The binder covers a surface made largely of loops on a type VI secretion system-associated FHA domain protein from Accumulibacter sp. A long stretch containing acidic residues, prolines and glycines leads into a small hydrophobic patch, with another loop alongside. Everything described here, structures and outcomes alike, comes from structure prediction and may not match real binding.

The target sequence, which may be one domain of the protein, is: ASAATSASDTPADDATAARRVRAAIARGLGLSIDDLHESDPAILGEQIGELLRLLTGELRQLVARRAAALDEPPTLHSAIGGSNPLAIMPSSEEALRILFGPPRQAFLAPREAYASSLHEVAQHWRATEAAMDTATRVLAGELAPSVIEQSAQTDKGFGQLLGARKGRYWEMYCERWSKRPALQPERPLASFLRTFAEHALDGSGGPGKTGGSEGGAGA

The starting design, a 65-residue minibinder, is: SRARVRAARNSIDSIERLVEFGEATPYAPHFAKRLERAIPVSRDAGDPEGLRRAEELLERVRRLQ

In silico complex, binder last:
């Protein structure tokens, strides 16, 4: 009974509380308490908060850059449970206030918000890589000089006389080029990405996205 | 394209949800700007229902200001 009335006055109680906080942080990180260099839980807590603020700001910028690249409004929806503060709030401060303040039914919980945003950005990066790879294959497979020459050789018209051959190569090149507006220099970036990475951008392609993977924790 | 229509509707849905839960008022100017950006996407993509929803929601959000 007396221990309850004097629990706040001893340095040993403070050291025990500090160790509990550090242990909880270690568990959240998936580490042992012995892996943590900083022994002061207040300093460690501030360091984690500063890091989370940095990561939140950087993630929000990537979300915005994805939306800009696709010429879309910047949003990361969740059909399941709420609006994503990382996508919809006007600043990182407001997003953090929503995520770590009192629970609000209209918003995703923190884990789901970060997992959804990270997944969307990761998928966009893969889609960008796929688009570059696909566009390169189109150039090589349809417009390379040897491909044009080979295609023209299989055209058995009398126009294969020596003086007309390069004119036919040029006409074939122009025809193929005109059928590929997403390769042309005046195209919007979004047209390129949608043409060459369509399935990856929908979030329905690729083995890296599954409905059950719980926001990419195992990447 | 369908992806652009989906993105615009998701933005509309997200803001509409916040209005319905009474969470939009402190951020009404910000949400008005987001709806103003979504409206051309719905119009250009030929999504008349999405366009109507976005325009109606924009008026609701402007009244919160």
């Amino acid at each position: 009974a007396s221990a309850a009335t004097s629990a706040s006055d001893t340095p040993a109680d403070d050291a025990t509380a500090a160790r509990r906080v550090r242990a909880a942080i270690a568990r959240g990180l998936g580490l042992s308490i012995d892996d943590l260099h900083e022994s002061d839980p207040a300093i460690l807590g501030e360091q984690i908060g500063e890091l989370l603020r940095l990561l939140t700001g950087e993630l929000r910028q990537l979300v915005a850059r994805r939306a800009a690249a696709l010429d879309e409004p910047p949003t990361l929806h969740s059909a399941i449970g709420g609006s994503n503060p990382l996508a919809i709030m006007p600043s990182s401060e407001e997003a953090l206030r929503i995520l770590f303040g009192p629970p609000r039914q209209a918003f995703l919980a923190p884990r789901e918000a970060y997992a959804s945003s990270l997944h969307e950005v990761a998928q966009h990066w893969r889609a960008t890589e796929a688009a570059m790879d696909t566009a390169t294959r189109v150039l090589a497979g349809e417009l390379a000089p040897s491909v044009i020459e080979q295609s023209a050789q299989t055209d058995k018209g009398f126009g294969q006389l020596l003086g007309a051959r390069k004119g036919r190569y040029w006409e074939m090149y122009c025809e193929r080029w005109s059928k590929r507006p997403a390769l042309q220099p005046e195209r919007p970036l979004a047209s390129f990405l949608r043409t060459f990475a369509e399935h990856a951008l929908d979030g329905s392609g690729g083995p890296g996205k599954t409905g059950g993977s719980e926001g990419g924790a195992g990447a | 394209s369908r992806a652009r229509v989906r993105a615009a509707r998701n933005s509309i849905d997200s803001i509409e949800r916040l209005v319905e839960f009474g969470e939009a008022t402190p951020y009404a100017p910000h949400f008005a700007k987001r709806l103003e950006r979504a409206i051309p996407v719905s119009r250009d993509a030929g999504d008349p229902e999405g366009l109507r929803r976005a325009e109606e929601l924009l008026e609701r959000v402007r009244r919160l200001q």

The binder's first helix runs from the target's Asp71 and Glu72, past Thr75 and Ser83, to Ala106 and Phe107. Its connecting loop and second helix cover the target's Ile88, Met89 and Pro90 and reach back to Pro73. Each candidate carries one or two binder substitutions and is compared with the parent, the best design up to that point.

F21H is predicted to be helpful. The binder's His21, in the first helix, rests against the target's Gln105 and Ala106 just as phenylalanine did, and a smaller, more polar ring may suit a spot beside a glutamine. Elsewhere, the binder's Ile15 reaches the target's Ile88, while its Arg17 gains a hydrogen bond to Ser83 and contact with Ala106. This candidate becomes the parent.

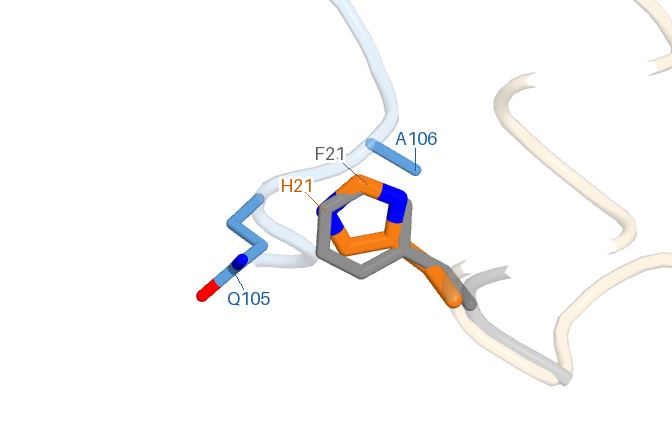
F21H beside the target's Gln105 and Ala106, with the old side chain in gray, the new one in orange and target residues in blue. The close-ups each come from a single predicted structure, whose polar contacts are dashed; the text counts only contacts that most of the models share.

I15L is predicted to be harmful. Either isomer touches the target's Ile88 from the first helix, so the differences lie nearby. The binder's Ser14 picks up Leu76, His77 and a hydrogen bond to Ser83, but its Arg17 loses Gly82, Ala106 and its own bond to Ser83. The altered branching may nudge the helix at the arginine's expense.

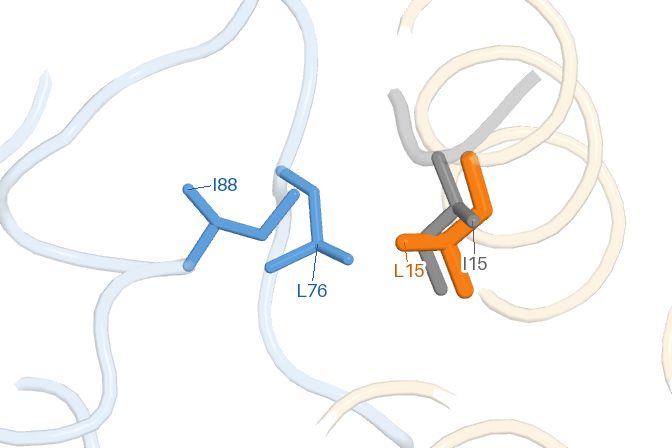
I15L with the target's Leu76 and Ile88.

For A8P, the prediction is strongly harmful. The binder's Ala8 only grazes the target's Pro73, and proline makes no lasting contact. Proline lacks the backbone NH that a helix needs and probably distorts this one: a turn away, the binder's Arg4 loses its salt bridge and hydrogen bond to the target's Asp71. A new bond from the binder's Arg34 to the backbone of Ile88 does not compensate.

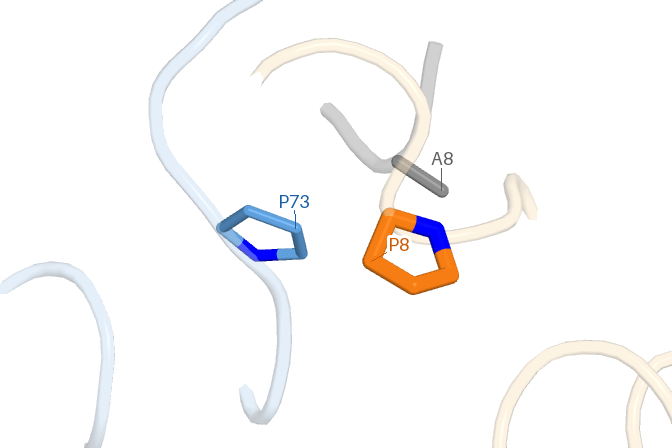
A8P near the target's Pro73.

R34V is also predicted to be harmful. From the second helix, the binder's Arg34 lies against the target's Pro74 and Ile88 and hydrogen-bonds to the backbone of Pro74 and Ala87. Valine keeps only the Pro74 contact. It seems too short to span this site, and its branched shape is less comfortable in a helix.

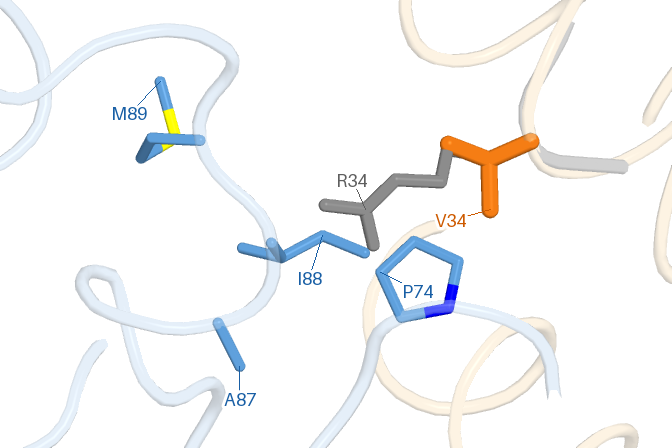
R34V among the target's Pro74, Ala87, Ile88 and Met89.

The pair N10Y/R17M is predicted to be harmful. Tyr10 settles against the target's Thr75 and His77, which asparagine only brushed. Further along the first helix, Met17 keeps the target's Gly82 and Ala106 but gives up Gly81 and the hydrogen bond to Ser83, and the binder's Ser14 loses its backbone bond to Ser83 too. These losses may outweigh the new aromatic contact, though either substitution could be responsible.

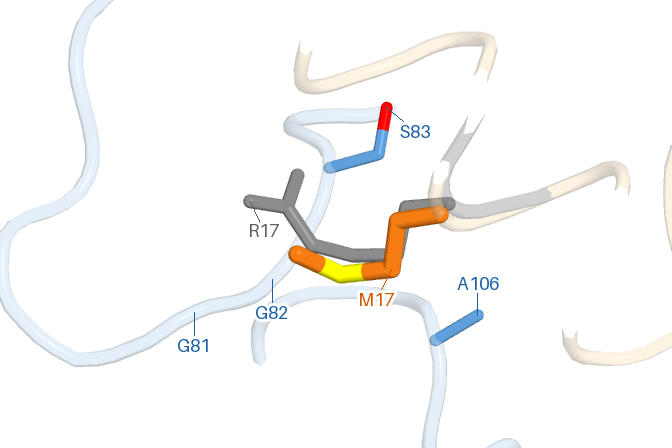
R17M with the target's Gly81, Gly82, Ser83 and Ala106.

L18Y is predicted to be very harmful. The binder's Leu18 sits between the target's Ser83, Ala106 and Phe107, and with tyrosine there the binder can no longer be placed reliably. The likely reason is that a large, rigid ring does not fit the space.

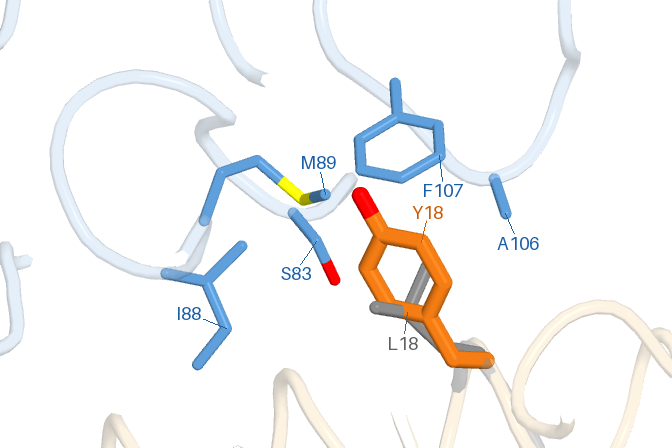
L18Y laid onto the earlier design's pose, with the target's Ser83, Ile88, Met89, Ala106 and Phe107.

Together, S11L/R34M are predicted to be helpful. The binder's Leu11 retains serine's contact with the target's Thr75 and extends to Pro73, whose ring is a natural partner for a hydrophobic side chain. Met34 gives up arginine's hydrogen bonds but, unlike valine, still touches both Pro74 and Ile88, which suggests that reach matters more there than charge. The binder's Ile15 loses contact with Ile88. The gain cannot be divided between the two substitutions, and both pass into the new parent.

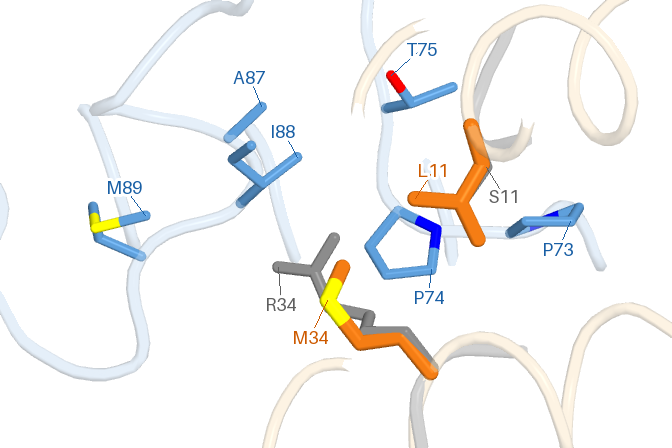
S11L/R34M along the target's Pro73, Pro74, Thr75, Ala87, Ile88 and Met89.

R4F/A8R is predicted to be harmful. Phe4 lies against the target's Asp71 and Arg194, removing a close approach of two positive charges but also the salt bridge to Asp71. The binder's new Arg8 takes over the hydrogen bond to the Asp71 backbone and touches Pro73, while its Val41 loses Pro73. The salt bridge may be worth more than relief from the repulsion, although neither substitution is tested alone.

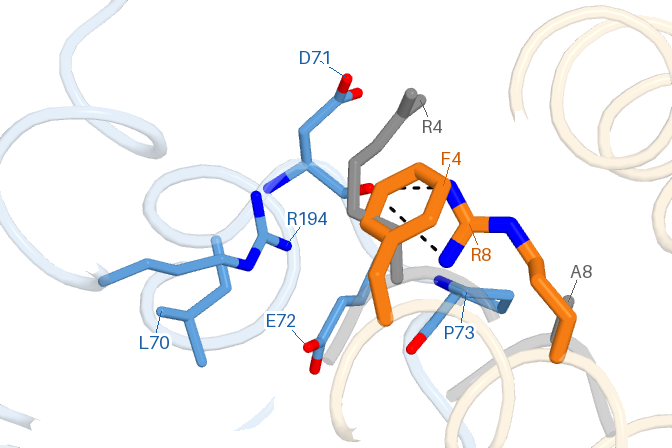
R4F/A8R with the old binder laid onto the new pose, near the target's Asp71, Glu72, Pro73 and Arg194.

With N10Y/H30F, the predicted effect is very harmful. Tyr10 again meets the target's Thr75 and His77. In the second helix, Phe30 stays against the target's Met89 and Pro90 but cannot make histidine's hydrogen bond to the Ile88 backbone. The binder's Phe31 also loses Ile88 and its Leu11 loses Pro73, though Ser14 gains Ile88. The missing bond is a plausible cause, but Tyr10 may share the blame.

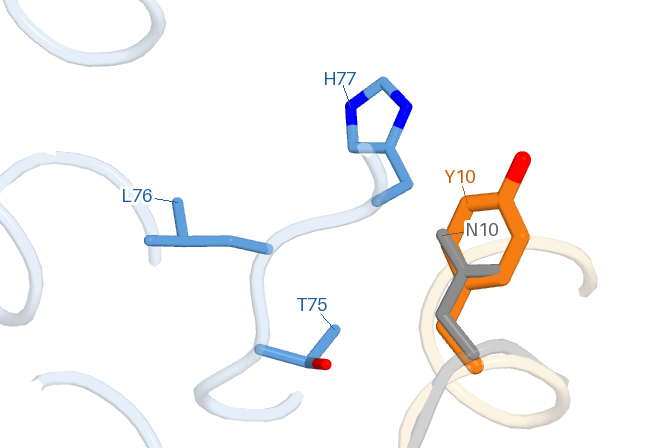
N10Y beside the target's Thr75, Leu76 and His77.

L11A/R17W is likewise predicted to be strongly harmful. Ala11 touches the target's Thr75 but falls short of Pro73. Trp17 lies against Gln105 and Ala106, leaving the target's Gly81 and Gly82, which arginine covered. The binder's Val41 also comes off Pro73, while its Arg37 gains a hydrogen bond to the Glu72 backbone. Uncovering both the proline and the glycines probably accounts for the setback.

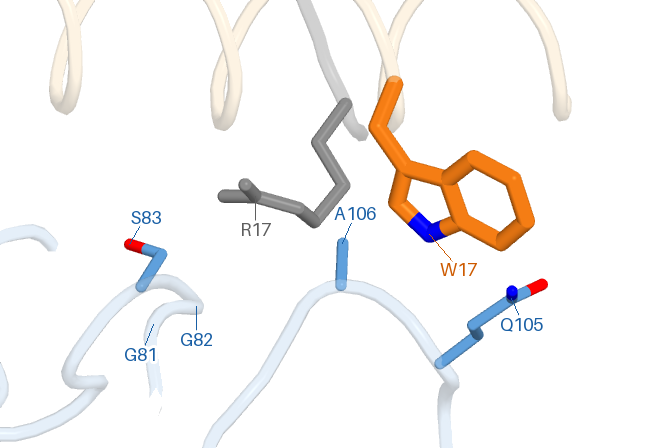
R17W with the target's Gly81, Gly82, Ser83, Gln105 and Ala106.

The single substitution A7V is predicted to be harmful. Valine touches the target's Glu72 as alanine did, and the binder again trades the contact between its Val41 and Pro73 for a bond from its Arg37 to the Glu72 backbone. Extra bulk on this face of the first helix may shift how the target loop lies.

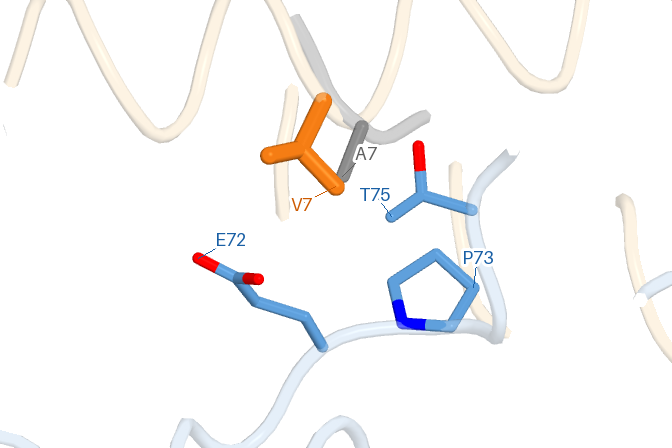
A7V near the target's Glu72, Pro73 and Thr75.

S1V/L18F is predicted to be severely harmful. The binder's first residue hardly meets the target in either form. Phe18 keeps the target's Phe107 and reaches Met89 but leaves Ser83 and Ala106. The binder's His21 loses Ala106 as well, and its Ser14 bonds to Ser83 through the side chain instead of the backbone. Given the tyrosine result, crowding at position 18 is the likelier cause.

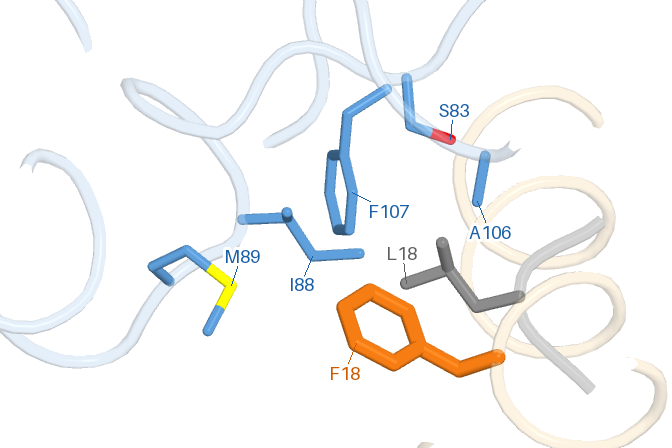
L18F among the target's Ser83, Ile88, Met89, Ala106 and Phe107.

A3S is predicted to be harmless, leaving the design about where it was. Serine forms a hydrogen bond to the target's Glu72, which alanine only skimmed. At the tip of the first helix, such a bond probably competes with water and adds little. The parent is retained.

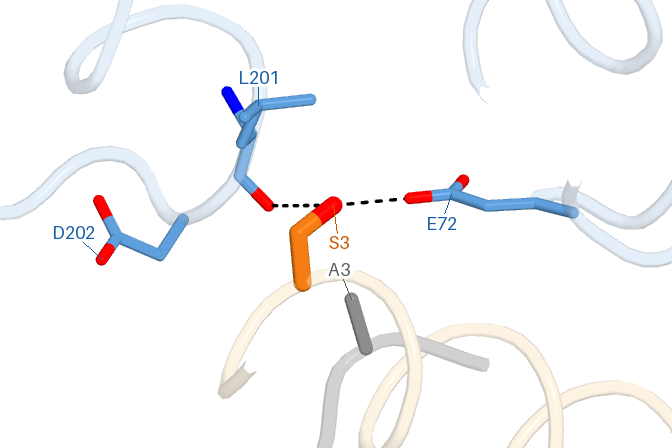
A3S with the target's Glu72, Leu201 and Asp202.

The combination A3S/L18V is predicted to be helpful. Ser3 makes the same bond to the target's Glu72, and since it changed little alone, the gain probably comes from Val18. Valine keeps the target's Ala106 and Phe107 while releasing Ser83. The binder's Ser14 now touches Ile88 and its Tyr27 reaches Ile98, although its Glu23 loses a salt bridge to Arg104. A smaller side chain may let the surfaces settle together, consistent with the poor showing of rings here. Both substitutions are carried forward.

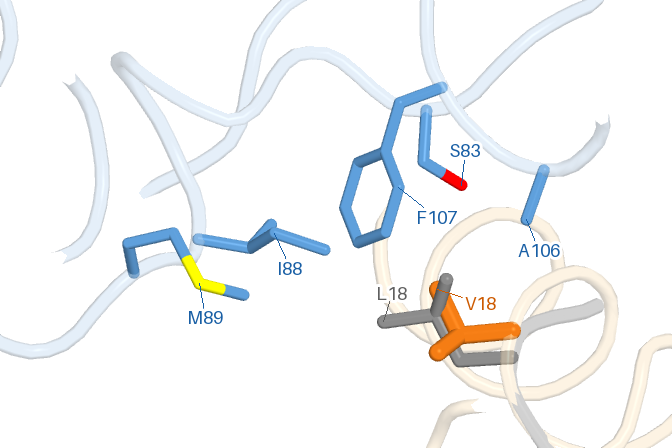
L18V with the target's Ser83, Ile88, Met89, Ala106 and Phe107.

For S1W/L11N, the prediction is harmful. Trp1 makes only glancing contact with the target's Glu198. Asn11 still touches the target's Pro73 and Thr75, but a polar amide is probably a poorer match for the proline ring than leucine. The binder's Arg17 also slips off Gly81. The share of each substitution is unknown.

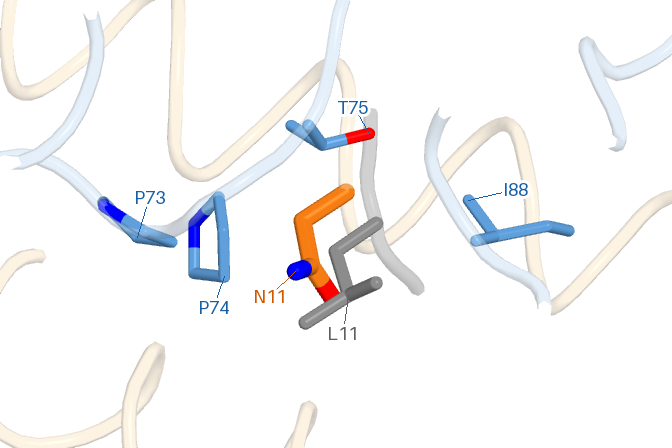
L11N beside the target's Pro73, Pro74, Thr75 and Ile88.

L11N/R17I is predicted to be very harmful. In the parent, these two positions cover the target's Pro73 and Thr75 and its Gly81, Gly82 and Ala106. With both changed, no dependable binding arrangement emerges, so there are no new contacts to interpret.

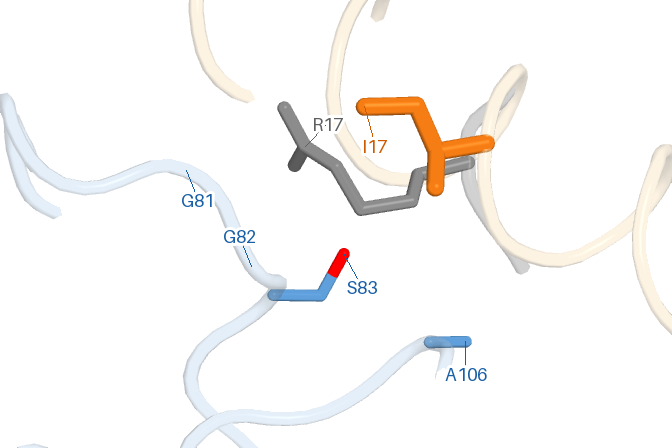
R17I laid onto the earlier design's pose, with the target's Gly81, Gly82, Ser83 and Ala106.

On its own, R17I is predicted to be strongly harmful too. The binder shifts on the target, and Ile17 ends up against the target's Phe107, away from Gly81, Gly82 and Ala106. This substitution is therefore enough for a large loss without L11N. Arginine's long, flexible, polar side chain appears to suit the glycine loop better than a short hydrophobic one.

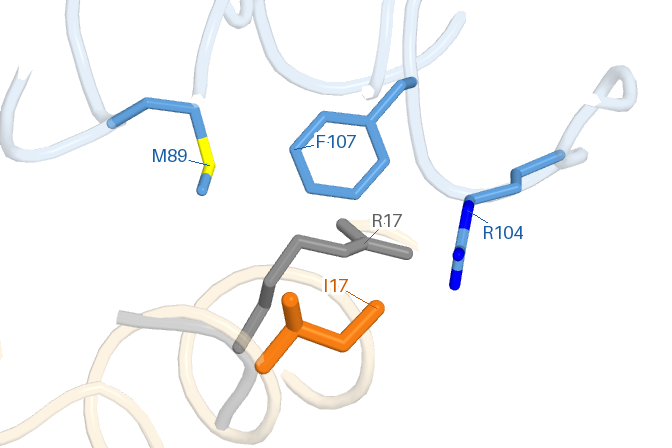
R17I with the old binder laid onto the new pose, near the target's Met89, Arg104 and Phe107.

L11I/E23V is predicted to be harmful. Ile11 touches the target's Pro73 and Thr75 just as leucine does. In the connecting loop, Glu23 rested against the target's Arg104, whereas valine is barely within reach of it, and the binder's His30 loses Met89. Removing a negative charge beside an arginine may be the cost, but an effect of isoleucine cannot be excluded.

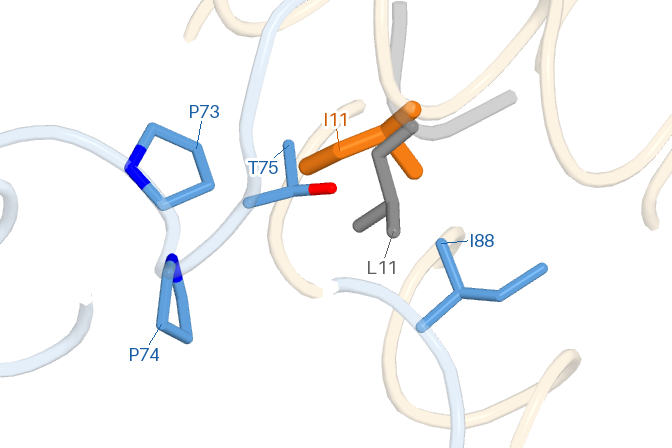
L11I with the target's Pro73, Pro74, Thr75 and Ile88.

The best design overall carries A3S/S11L/L18V/F21H/R34M. It is predicted to be far better than the starting design, and its interface is modelled with confidence.

Its sequence is: SRSRVRAARNLIDSIERVVEHGEATPYAPHFAKMLERAIPVSRDAGDPEGLRRAEELLERVRRLQ

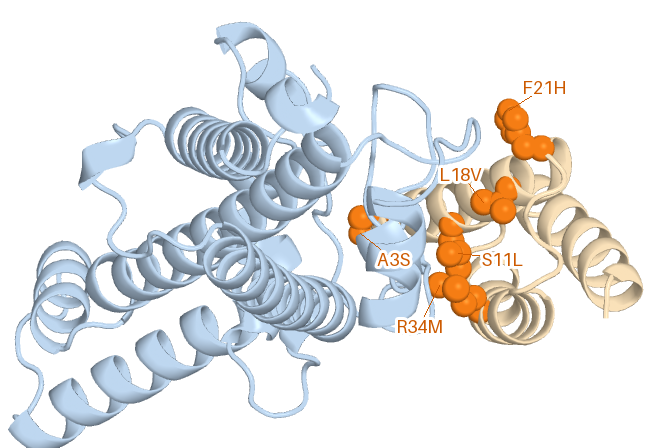
The whole final complex, with the target in pale blue, the binder in pale orange and the side chains that differ from the start as orange spheres.

The predictions favor a binder that covers the target's nonpolar spots with modestly sized side chains and keeps well-placed polar groups around them. On the first helix, that means leucine at 11 over the target's Pro73 and Thr75, a compact valine at 18 against Ala106 and Phe107, and histidine at 21 beside Gln105. Arginine is preferred at 4, paired with the target's Asp71, and at 17, where every replacement loses Gly81 and comes in a poorer candidate. Alanine at 7 and isoleucine at 15 are best kept.

In the connecting loop and second helix, the favored design keeps Glu23 near the target's Arg104 and gathers Tyr27, His30, Phe31 and a long, flexible Met34 around the target's Ile88 and Met89. The binder's His30 supplies a hydrogen bond to the target backbone, and its Val41 covers Pro73. The preferences at 4, 11, 23 and 30, and for methionine at 34, rest on paired substitutions and are less certain.

The predictions argue against proline within the first helix, aromatic rings at 18, hydrophobic replacements at 17 and a short branched side chain at 34. They also give little reason to add contacts at the edge of the site, where tyrosine at 10 appears only in poorer candidates and a new hydrogen bond from position 3 makes no clear difference by itself.